# Reading a nanobody interface, mutation by mutation

The target is an AsnC/Lrp ligand binding domain-containing transcription regulator from Paracoccaceae.

Target sequence, possibly a single domain: MRCVFVQFRCQPGKTYNVANDIYDREVVSELYSTSGEYDLIAKIYIPEDADVGHWLTEKLFDIPGISRTLTTMTFRAF

Starting nanobody, numbered sequentially along the chain: QVQLQESGGGLVQAGGSLRLSCAASGTIYISDRMGWYRQAPGKEREFVAAIFGNGIAGYADSVKGRFTISRDNAKNTVYLQMNSLKPEDTAVYYCAVSKLGSGPKPNKKYWGQGTQVTVSS

Backbone model:
């Protein structure tokens, strides 16, 4: 399993709707609201042999109300 | 595990009100989300409302201002007050609990059996 972090920028007033839809996909380990440029951050474990971009697009990125995303790959836990 | 029992559904005239209840058995943490979904005949199940144990709630646009979700943490019970009901609100209403994930395990949702709400014109 590969750990990635995905940040979501949501359309105004849509953050809770997007968060609920993310939960409905049952693919996140943790999900938080955040301050700054983005509104949500998700911690996600992806199969080692999966294409990360394709996997995220299939599982999450079709959710209405998302305006931007930022995916951060991880390499080592300390 | 978590078992969910809905009650309060029925037949009501347009403009009327109903109050749904859902009692959960098993362990429900304040961080767990409790909520309501609905499914009309021939349609996909859709989100209605959800609430955390700290009282933060979210609503679908179609029910904002008419429906109110609340939660009694001591009784592990979530309520949906439905006012100004329309024929379009006719559906089976499902209670759900969303438990957070842990490490590589994703979050998981548990469902009730559903309760029928019918709004006549």
């Amino acid at each position: 399993m590969r750990c990635v972090f995905v940040q979501f920028r949501c359309q105004p007033g849509k953050t809770y709707n997007v968060a609920n839809d993310i939960y409905d996909r049952e693919v996140v380990s943790e999900l938080y609201s955040t301050s700054g440029e983005y509104d949500l951050i998700a911690k996600i474990y992806i199969p080692e042999d999966a294409d990360v971009g394709h996997w995220l697009t299939e599982k999450l990125f079709d959710i209405p109300g998302i305006s931007r995303t930022l995916t951060t790959m991880t390499f080592r836990a300390f | 595990q978590v078992q969910l029992q809905e009650s309060g559904g029925g037949l009501v005239q347009a403009g009327g009100s109903l109050r749904l209840s859902c009692a959960a058995s098993g362990t429900i943490y304040i961080s767990d989300r409790m909520g309501w979904y609905r499914q009309a005949p021939g349609k996909e199940r859709e989100f209605v409302a959800a609430i955390f144990g700290n009282g933060i709630a979210g609503y679908a646009d179609s029910v904002k201002g008419r429906f109110t979700i609340s939660r009694d943490n001591a009784k592990n019970t979530v309520y949906l007050q439905m006012n100004s009901l329309k024929p379009e609100d006719t559906a089976v209403y499902y209670c759900a609990v969303s438990k957070l994930g842990s490490g590589p395990k994703p979050n998981k949702k548990y469902w009730g059996q559903g309760t029928q709400v019918t709004v006549s014109s």

All structures and changes in binding described here are computed predictions, not laboratory measurements.

## The three loops and target residues 16 to 29

The first variant is P106S, which replaces a CDR3 proline resting on target V27. It is disfavored by the calculation, so the starting design stays. The variant cannot be placed on the target with confidence, but the proline may matter both as a nonpolar contact and as a restraint on the loop.

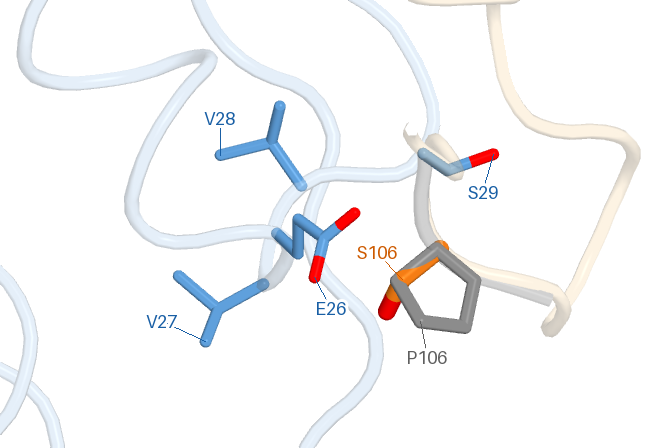
P106S is shown beside target E26 to S29, with the old side chain gray, the new one orange and the target blue. The close-ups each come from a single predicted structure, whose polar contacts are dashed; a bond that most other predictions lack is treated as absent in the text.

Next comes I56V+Y59R+S102Q. In CDR2, I56 lies against target Y16 and Y59 grazes target N17, while S102 in CDR3 just reaches target S29. The combination is predicted to destabilize the complex. No reliable arrangement emerges, and the three effects cannot be separated.

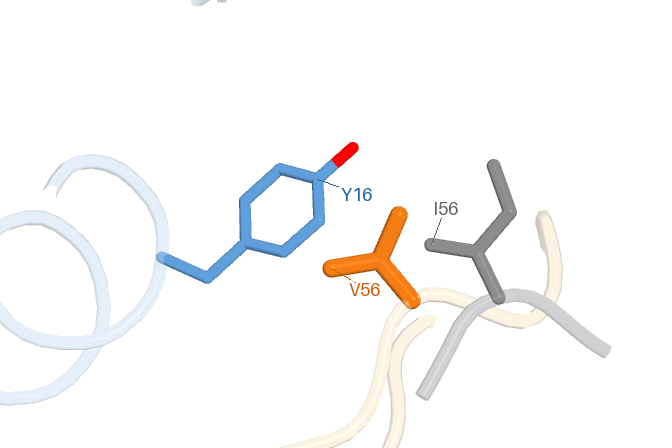
I56V is shown next to target Y16.

R33Y+P106Q changes the CDR1 arginine that leans on target Y23, along with the proline on target V27. The calculation strongly disfavors it, again leaving the binding geometry uncertain. Losing the proline probably contributes, given P106S, so the cost cannot be assigned to R33Y alone.

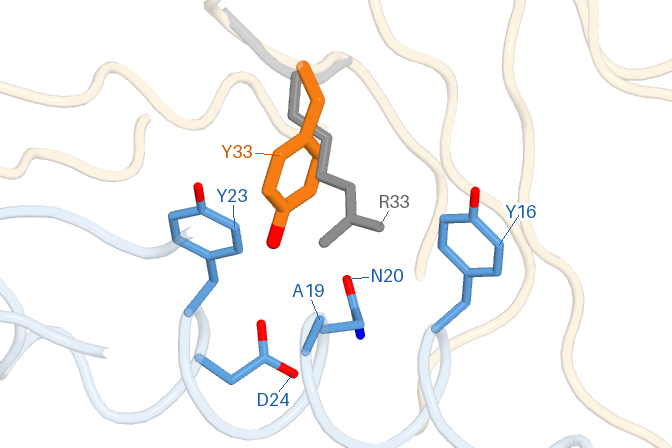
R33Y is laid onto the earlier design's pose, near target Y16, A19, N20, Y23 and D24.

I56G+A57T removes the side chain that covers target Y16 and enlarges a neighbor with no steady target contact. This pair is predicted to stabilize the complex and becomes the best design so far. G56 and T57 only brush Y16, but binder F52 now settles against target Y16, A19 and N20. A smaller, more flexible residue at 56 may let that ring reach the helix, although T57 could also contribute.

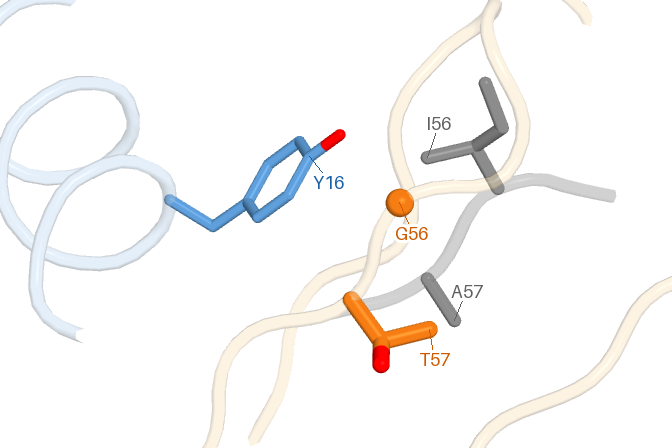
I56G and A57T are shown with target Y16.

On that background, G101T alters a CDR3 glycine whose backbone hydrogen-bonds to the backbone of target S29. The mutation is disfavored by the calculation and dropped. T101 makes only glancing contact with S29, and the hydrogen bond is gone. A branched side chain probably hinders the backbone shape that this bond needs.

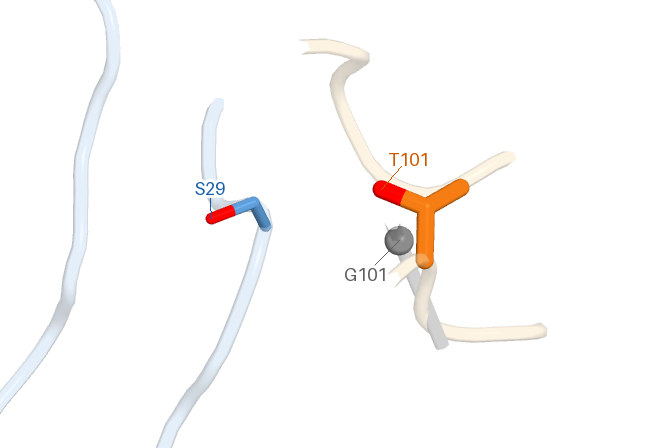
G101T is shown beside target S29.

S31N+G58L+S98T spans all three loops. Binder S31 has no steady partner, G58 skims target Y16 and N17, and S98 sits against target Y23. The calculation strongly favors this variant, and all three mutations are carried forward.

L58 packs against target Y16, N17 and N20, whereas N31 stays out of contact and T98 remains on Y23. Binder R33 gains a hydrogen bond to the target N20 backbone. Meanwhile, binder Y37 loses its bond to N20 and its packing on target D24, and binder Y59 loses a backbone bond to N17. Leucine plausibly outweighs these losses by covering helix surface that glycine leaves bare.

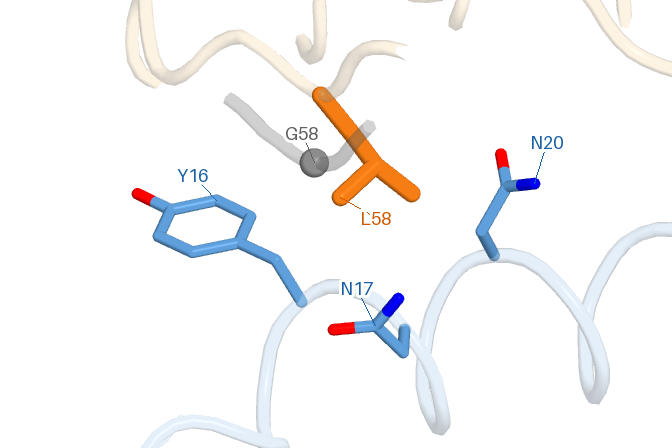
G58L is shown against target Y16, N17 and N20.

L58G takes away only that leucine and its packing on target Y16, N17 and N20. It is predicted to destabilize the complex greatly, so L58 stays. Glycine scarcely reaches Y16, and although binder Y37 returns to target D24, two hydrogen bonds disappear: binder R33 to the N20 backbone and binder N54 to Y16. This single reversal isolates the value of leucine, which seems to support neighboring bonds as well as making its own contacts.

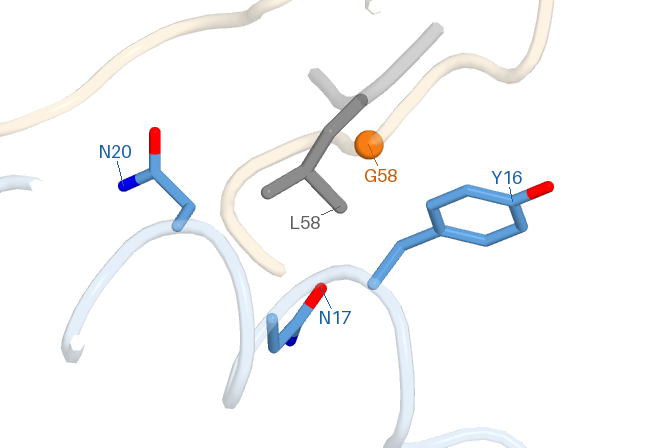
L58G is shown with target Y16, N17 and N20.

## The edge of CDR1

Y29S replaces a binder tyrosine that has no lasting contact with the target. The calculation favors it, and it joins the best design so far. The serine has no steady partner either, so the contacts do not explain the gain.

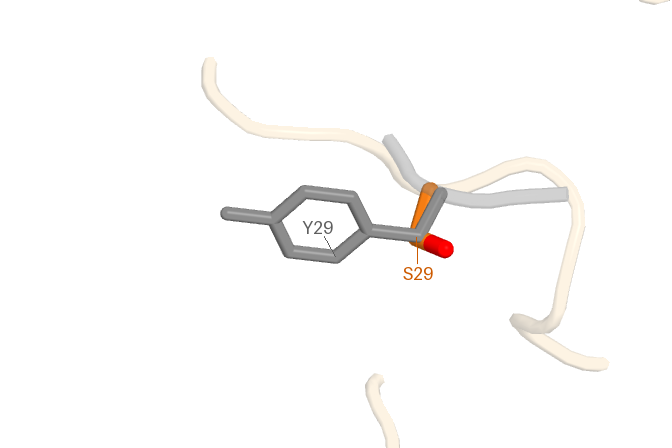
Binder mutation Y29S is shown, with no target residue close enough to draw.

## CDR3 along the target's loop and strands

S102L+P104L+N107G changes three CDR3 residues. S102 grazes target S29 and P104 rests on target Y45. N107 hydrogen-bonds to the backbones of target Y23, V27 and V28, pairs its own backbone with V28, and packs against Y23 and E26. The variant is strongly disfavored by the calculation.

G107 keeps only faint contacts and L102 has no steady ones. L104 reaches target M1 as well as Y45, and binder N31, R33 and L100 gain contacts. The loss of the asparagine's hydrogen bond network is the likeliest cost.

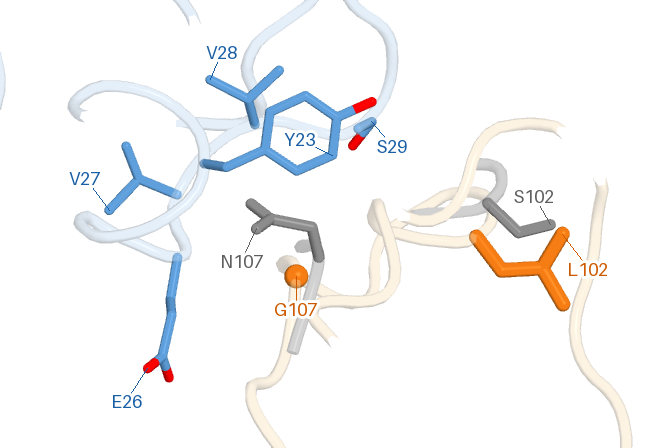
N107G and S102L are shown with target Y23 and E26 to S29.

P106W+N107F puts aromatic rings in place of the proline on target V27 and that same asparagine. A large destabilization is predicted. Yet W106 spreads across target M1, E26, V27, V28 and W55 and bonds to the Y45 backbone, while F107 touches target Y23 and V28 through L31. The backbone pairing with V28 survives, but phenylalanine cannot make the amide's hydrogen bonds. Broader contact is apparently a poor substitute for matched polar groups and a restrained loop.

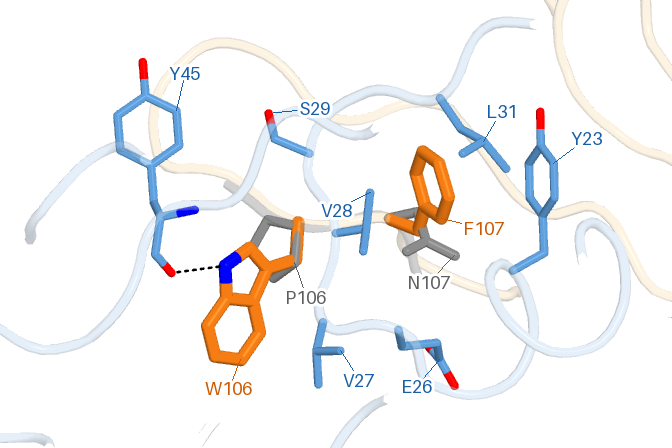
N107F and P106W are shown among target Y23, E26 to S29, L31 and Y45.

In T98R+G103N, the old threonine lies on target Y23 and the glycine's backbone bonds to target S29. The calculation strongly disfavors the pair. R98 trades Y23 for a hydrogen bond to target N20 and a salt bridge with D24, while N103 bonds to target E30 and touches K43 and Y45. Binder R33 loses its bond to the N20 backbone, which suggests that the two arginines compete for one patch. Losing the glycine's bond may also count.

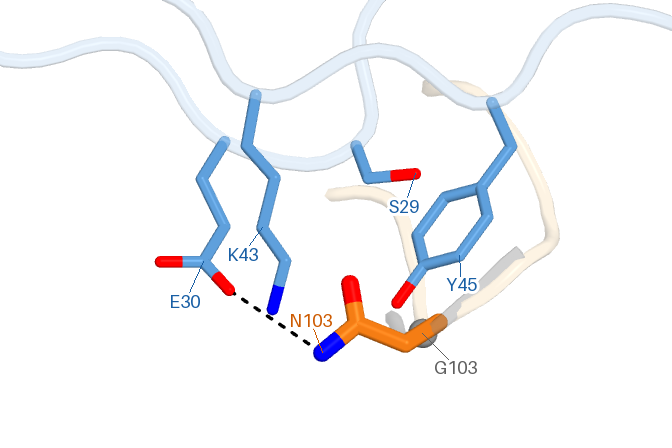
G103N is shown near target S29, E30, K43 and Y45.

G56I+N107Q restores isoleucine where glycine brushes target Y16, and lengthens the amide that bonds to the target backbone at Y23, V27 and V28. This is predicted to destabilize the complex substantially. Q107 keeps the backbone pairing with V28 but loses the side-chain bonds, probably because the extra carbon misplaces its amide. I56 regains Y16 while binder F52 and N54 lose their hold on it, so either mutation could be costly.

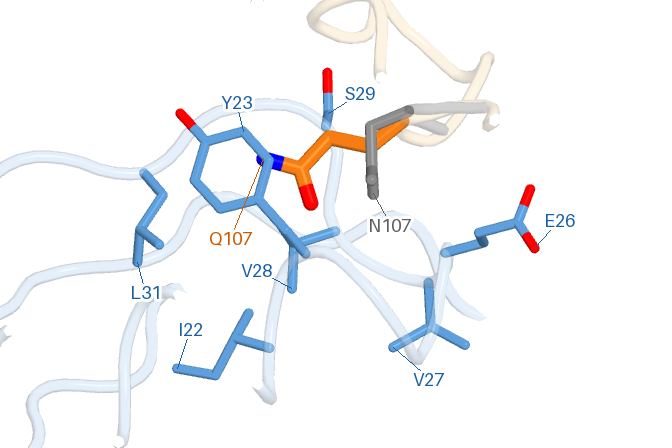
N107Q is shown with target I22, Y23, E26 to S29 and L31.

## Around the helix from Y16 to D24

N54F+T98F replaces a CDR2 asparagine hydrogen-bonded to target Y16 and the threonine on target Y23. It is heavily disfavored by the calculation. F54 packs on Y16 without the bond, and F98 covers target Y23 and D24. Binder R33 loses its bond to the target N20 backbone, and binder F52 no longer packs on N20. The added rings may crowd the existing fit.

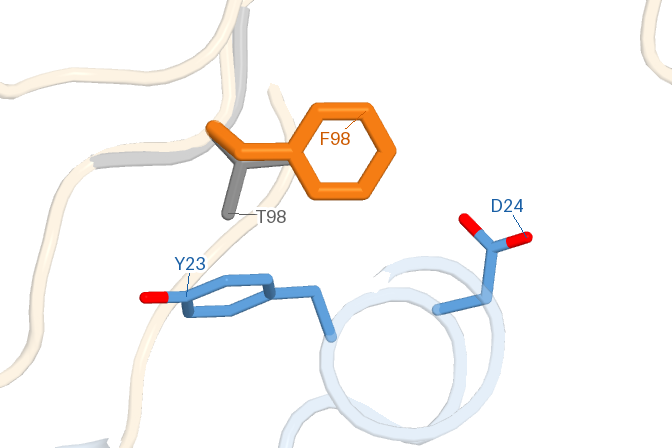
T98F is shown beside target Y23 and D24.

K109Y changes a CDR3 lysine that forms a salt bridge with target D24 and a backbone hydrogen bond to target E26. On its own, it is predicted to destabilize the complex sharply. Tyrosine keeps the E26 bond, hydrogen-bonds to D24 and lies against target Y23, D24 and E26. However, the salt bridge is gone, as is the bond from binder R33 to the target N20 backbone. This acidic patch appears to prefer a positive charge to a larger neutral surface.

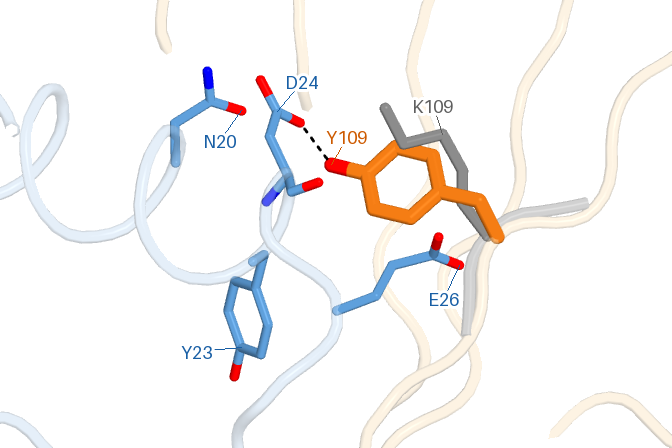
K109Y is shown with target N20, Y23, D24 and E26.

F52I+G56N+P106M alters the ring spanning target Y16, A19, N20 and Y23, the glycine near Y16, and the proline on target V27. The calculation strongly disfavors it and yields no trustworthy placement. Losing both a broad aromatic contact and the proline is a plausible cause, though no mutation can be singled out.

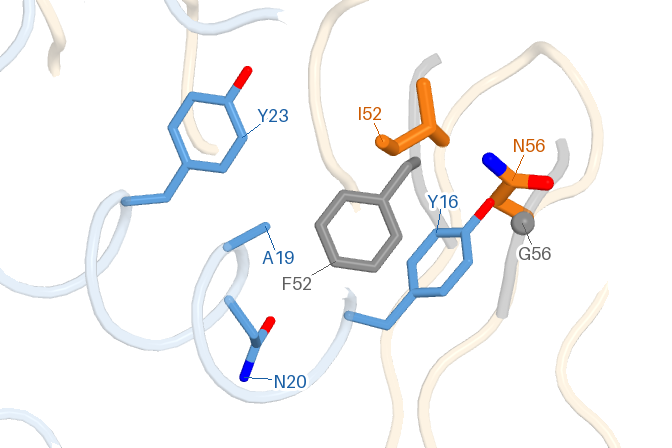
F52I and G56N are laid onto the earlier design's pose, beside target Y16, A19, N20 and Y23.

## CDR3 and the CDR2 patch on the helix

K105R swaps one positive side chain for another at a position that lightly touches target V28 and S29. Predicted stability is essentially unchanged, and lysine is retained. Arginine makes the same marginal contacts, consistent with a side chain that does little at the interface.

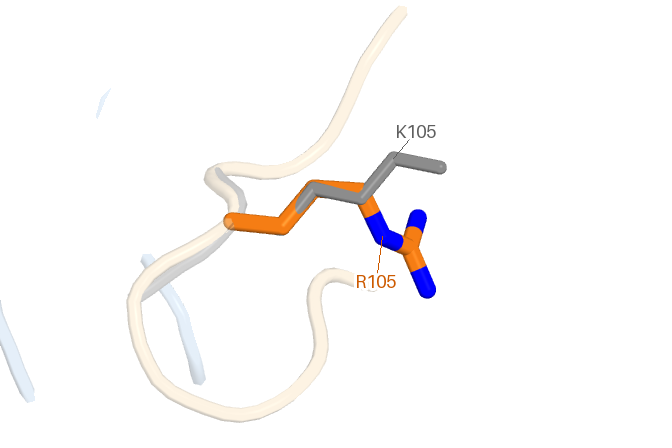
K105R is shown, with no target residue near enough to draw.

L58I+T98I+G101L changes the leucine on target Y16, N17 and N20, the threonine on target Y23, and the glycine paired with the target S29 backbone. The complex is predicted to be much less stable. I58 keeps the same partners and I98 adds target D24, but L101 loses the backbone bond and binder N107 stops packing on Y23. The resemblance to G101T suggests that position 101 bears part of the cost.

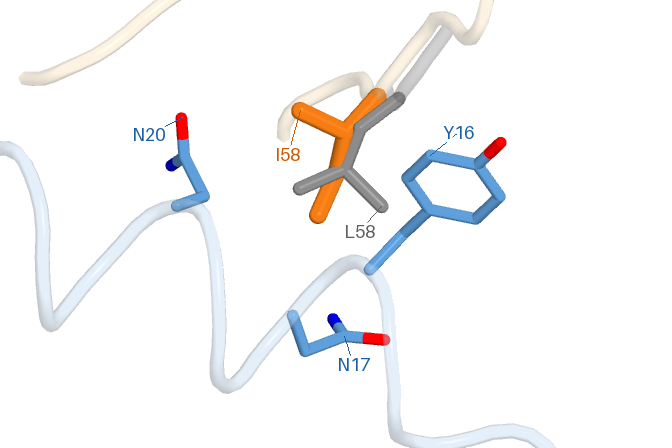
L58I is shown against target Y16, N17 and N20.

L58I+K108I repeats the change on the helix and replaces a lysine that just reaches target E26. The calculation disfavors this variant. Both isoleucines keep their predecessors' partners, and binder K109 gains packing on E26, so the contacts offer no clear explanation. Different branching at 58 or the lost charge at 108 could be responsible.

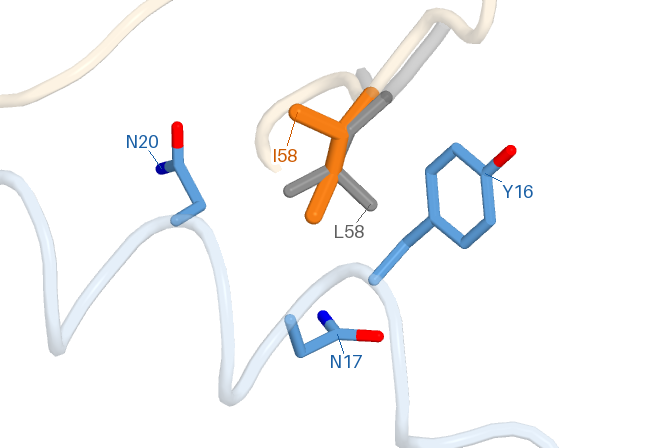
L58I is shown in this variant with target Y16, N17 and N20.

G56R+L58Y+N107Q enlarges the glycine near target Y16, the leucine on the helix, and the asparagine bonded to the target backbone. It is strongly disfavored by the calculation. R56 lies on Y16, while Y58 leaves Y16, stays on target N17 and N20, and hydrogen-bonds to N17. Q107 again lacks the side-chain bonds, and binder L100 loses target Y23. The broken network at 107 probably contributes, though the CDR2 changes may too.

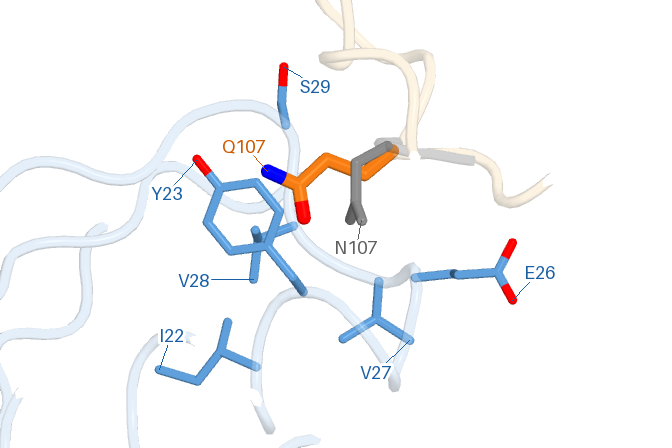
N107Q is shown near target I22, Y23 and E26 to S29.

## The whole interface

The best design overall carries Y29S+S31N+I56G+A57T+G58L+S98T. The calculation strongly favors it over the starting nanobody and models its interface with confidence.

Final sequence: QVQLQESGGGLVQAGGSLRLSCAASGTISINDRMGWYRQAPGKEREFVAAIFGNGGTLYADSVKGRFTISRDNAKNTVYLQMNSLKPEDTAVYYCAVTKLGSGPKPNKKYWGQGTQVTVSS

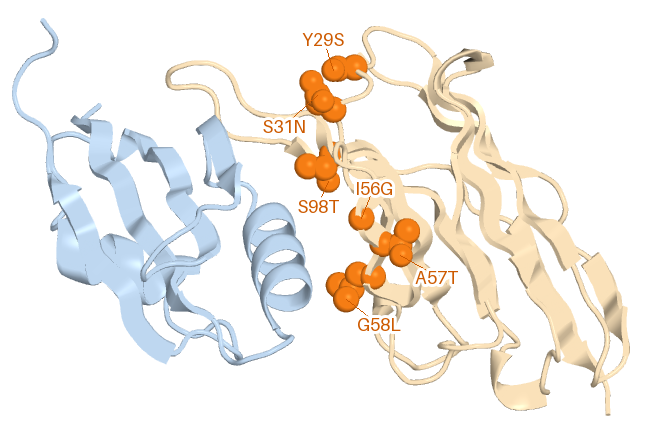
The final complex is shown with the target pale blue, the binder pale orange and side chains that differ from the start as orange spheres.

On the target helix, the predictions favor nonpolar cover from binder L58 and F52, with leucine the best-supported gain. Glycine at 56 appears to leave room for F52 and for the bond between binder N54 and target Y16. Binder R33, T98 and L100 surround target Y23, and framework F47 and Y37 meet target N20 and D24, respectively. Target D24 is best matched by positive charge, supplied by binder K109 and R33.

Along the target's loop and strand, the predictions favor a CDR3 shaped for backbone hydrogen bonding: glycine at 101, proline at 106 and, on the evidence of combined mutations, asparagine at 107 and perhaps glycine at 103. They argue against replacing these residues or trading the charge at 109 for a ring. Variants with bulky residues at 56 or 98 also fare poorly, though always in combination. Above all, the predictions discourage adding contact area at the expense of a well-placed hydrogen bond network or salt bridge.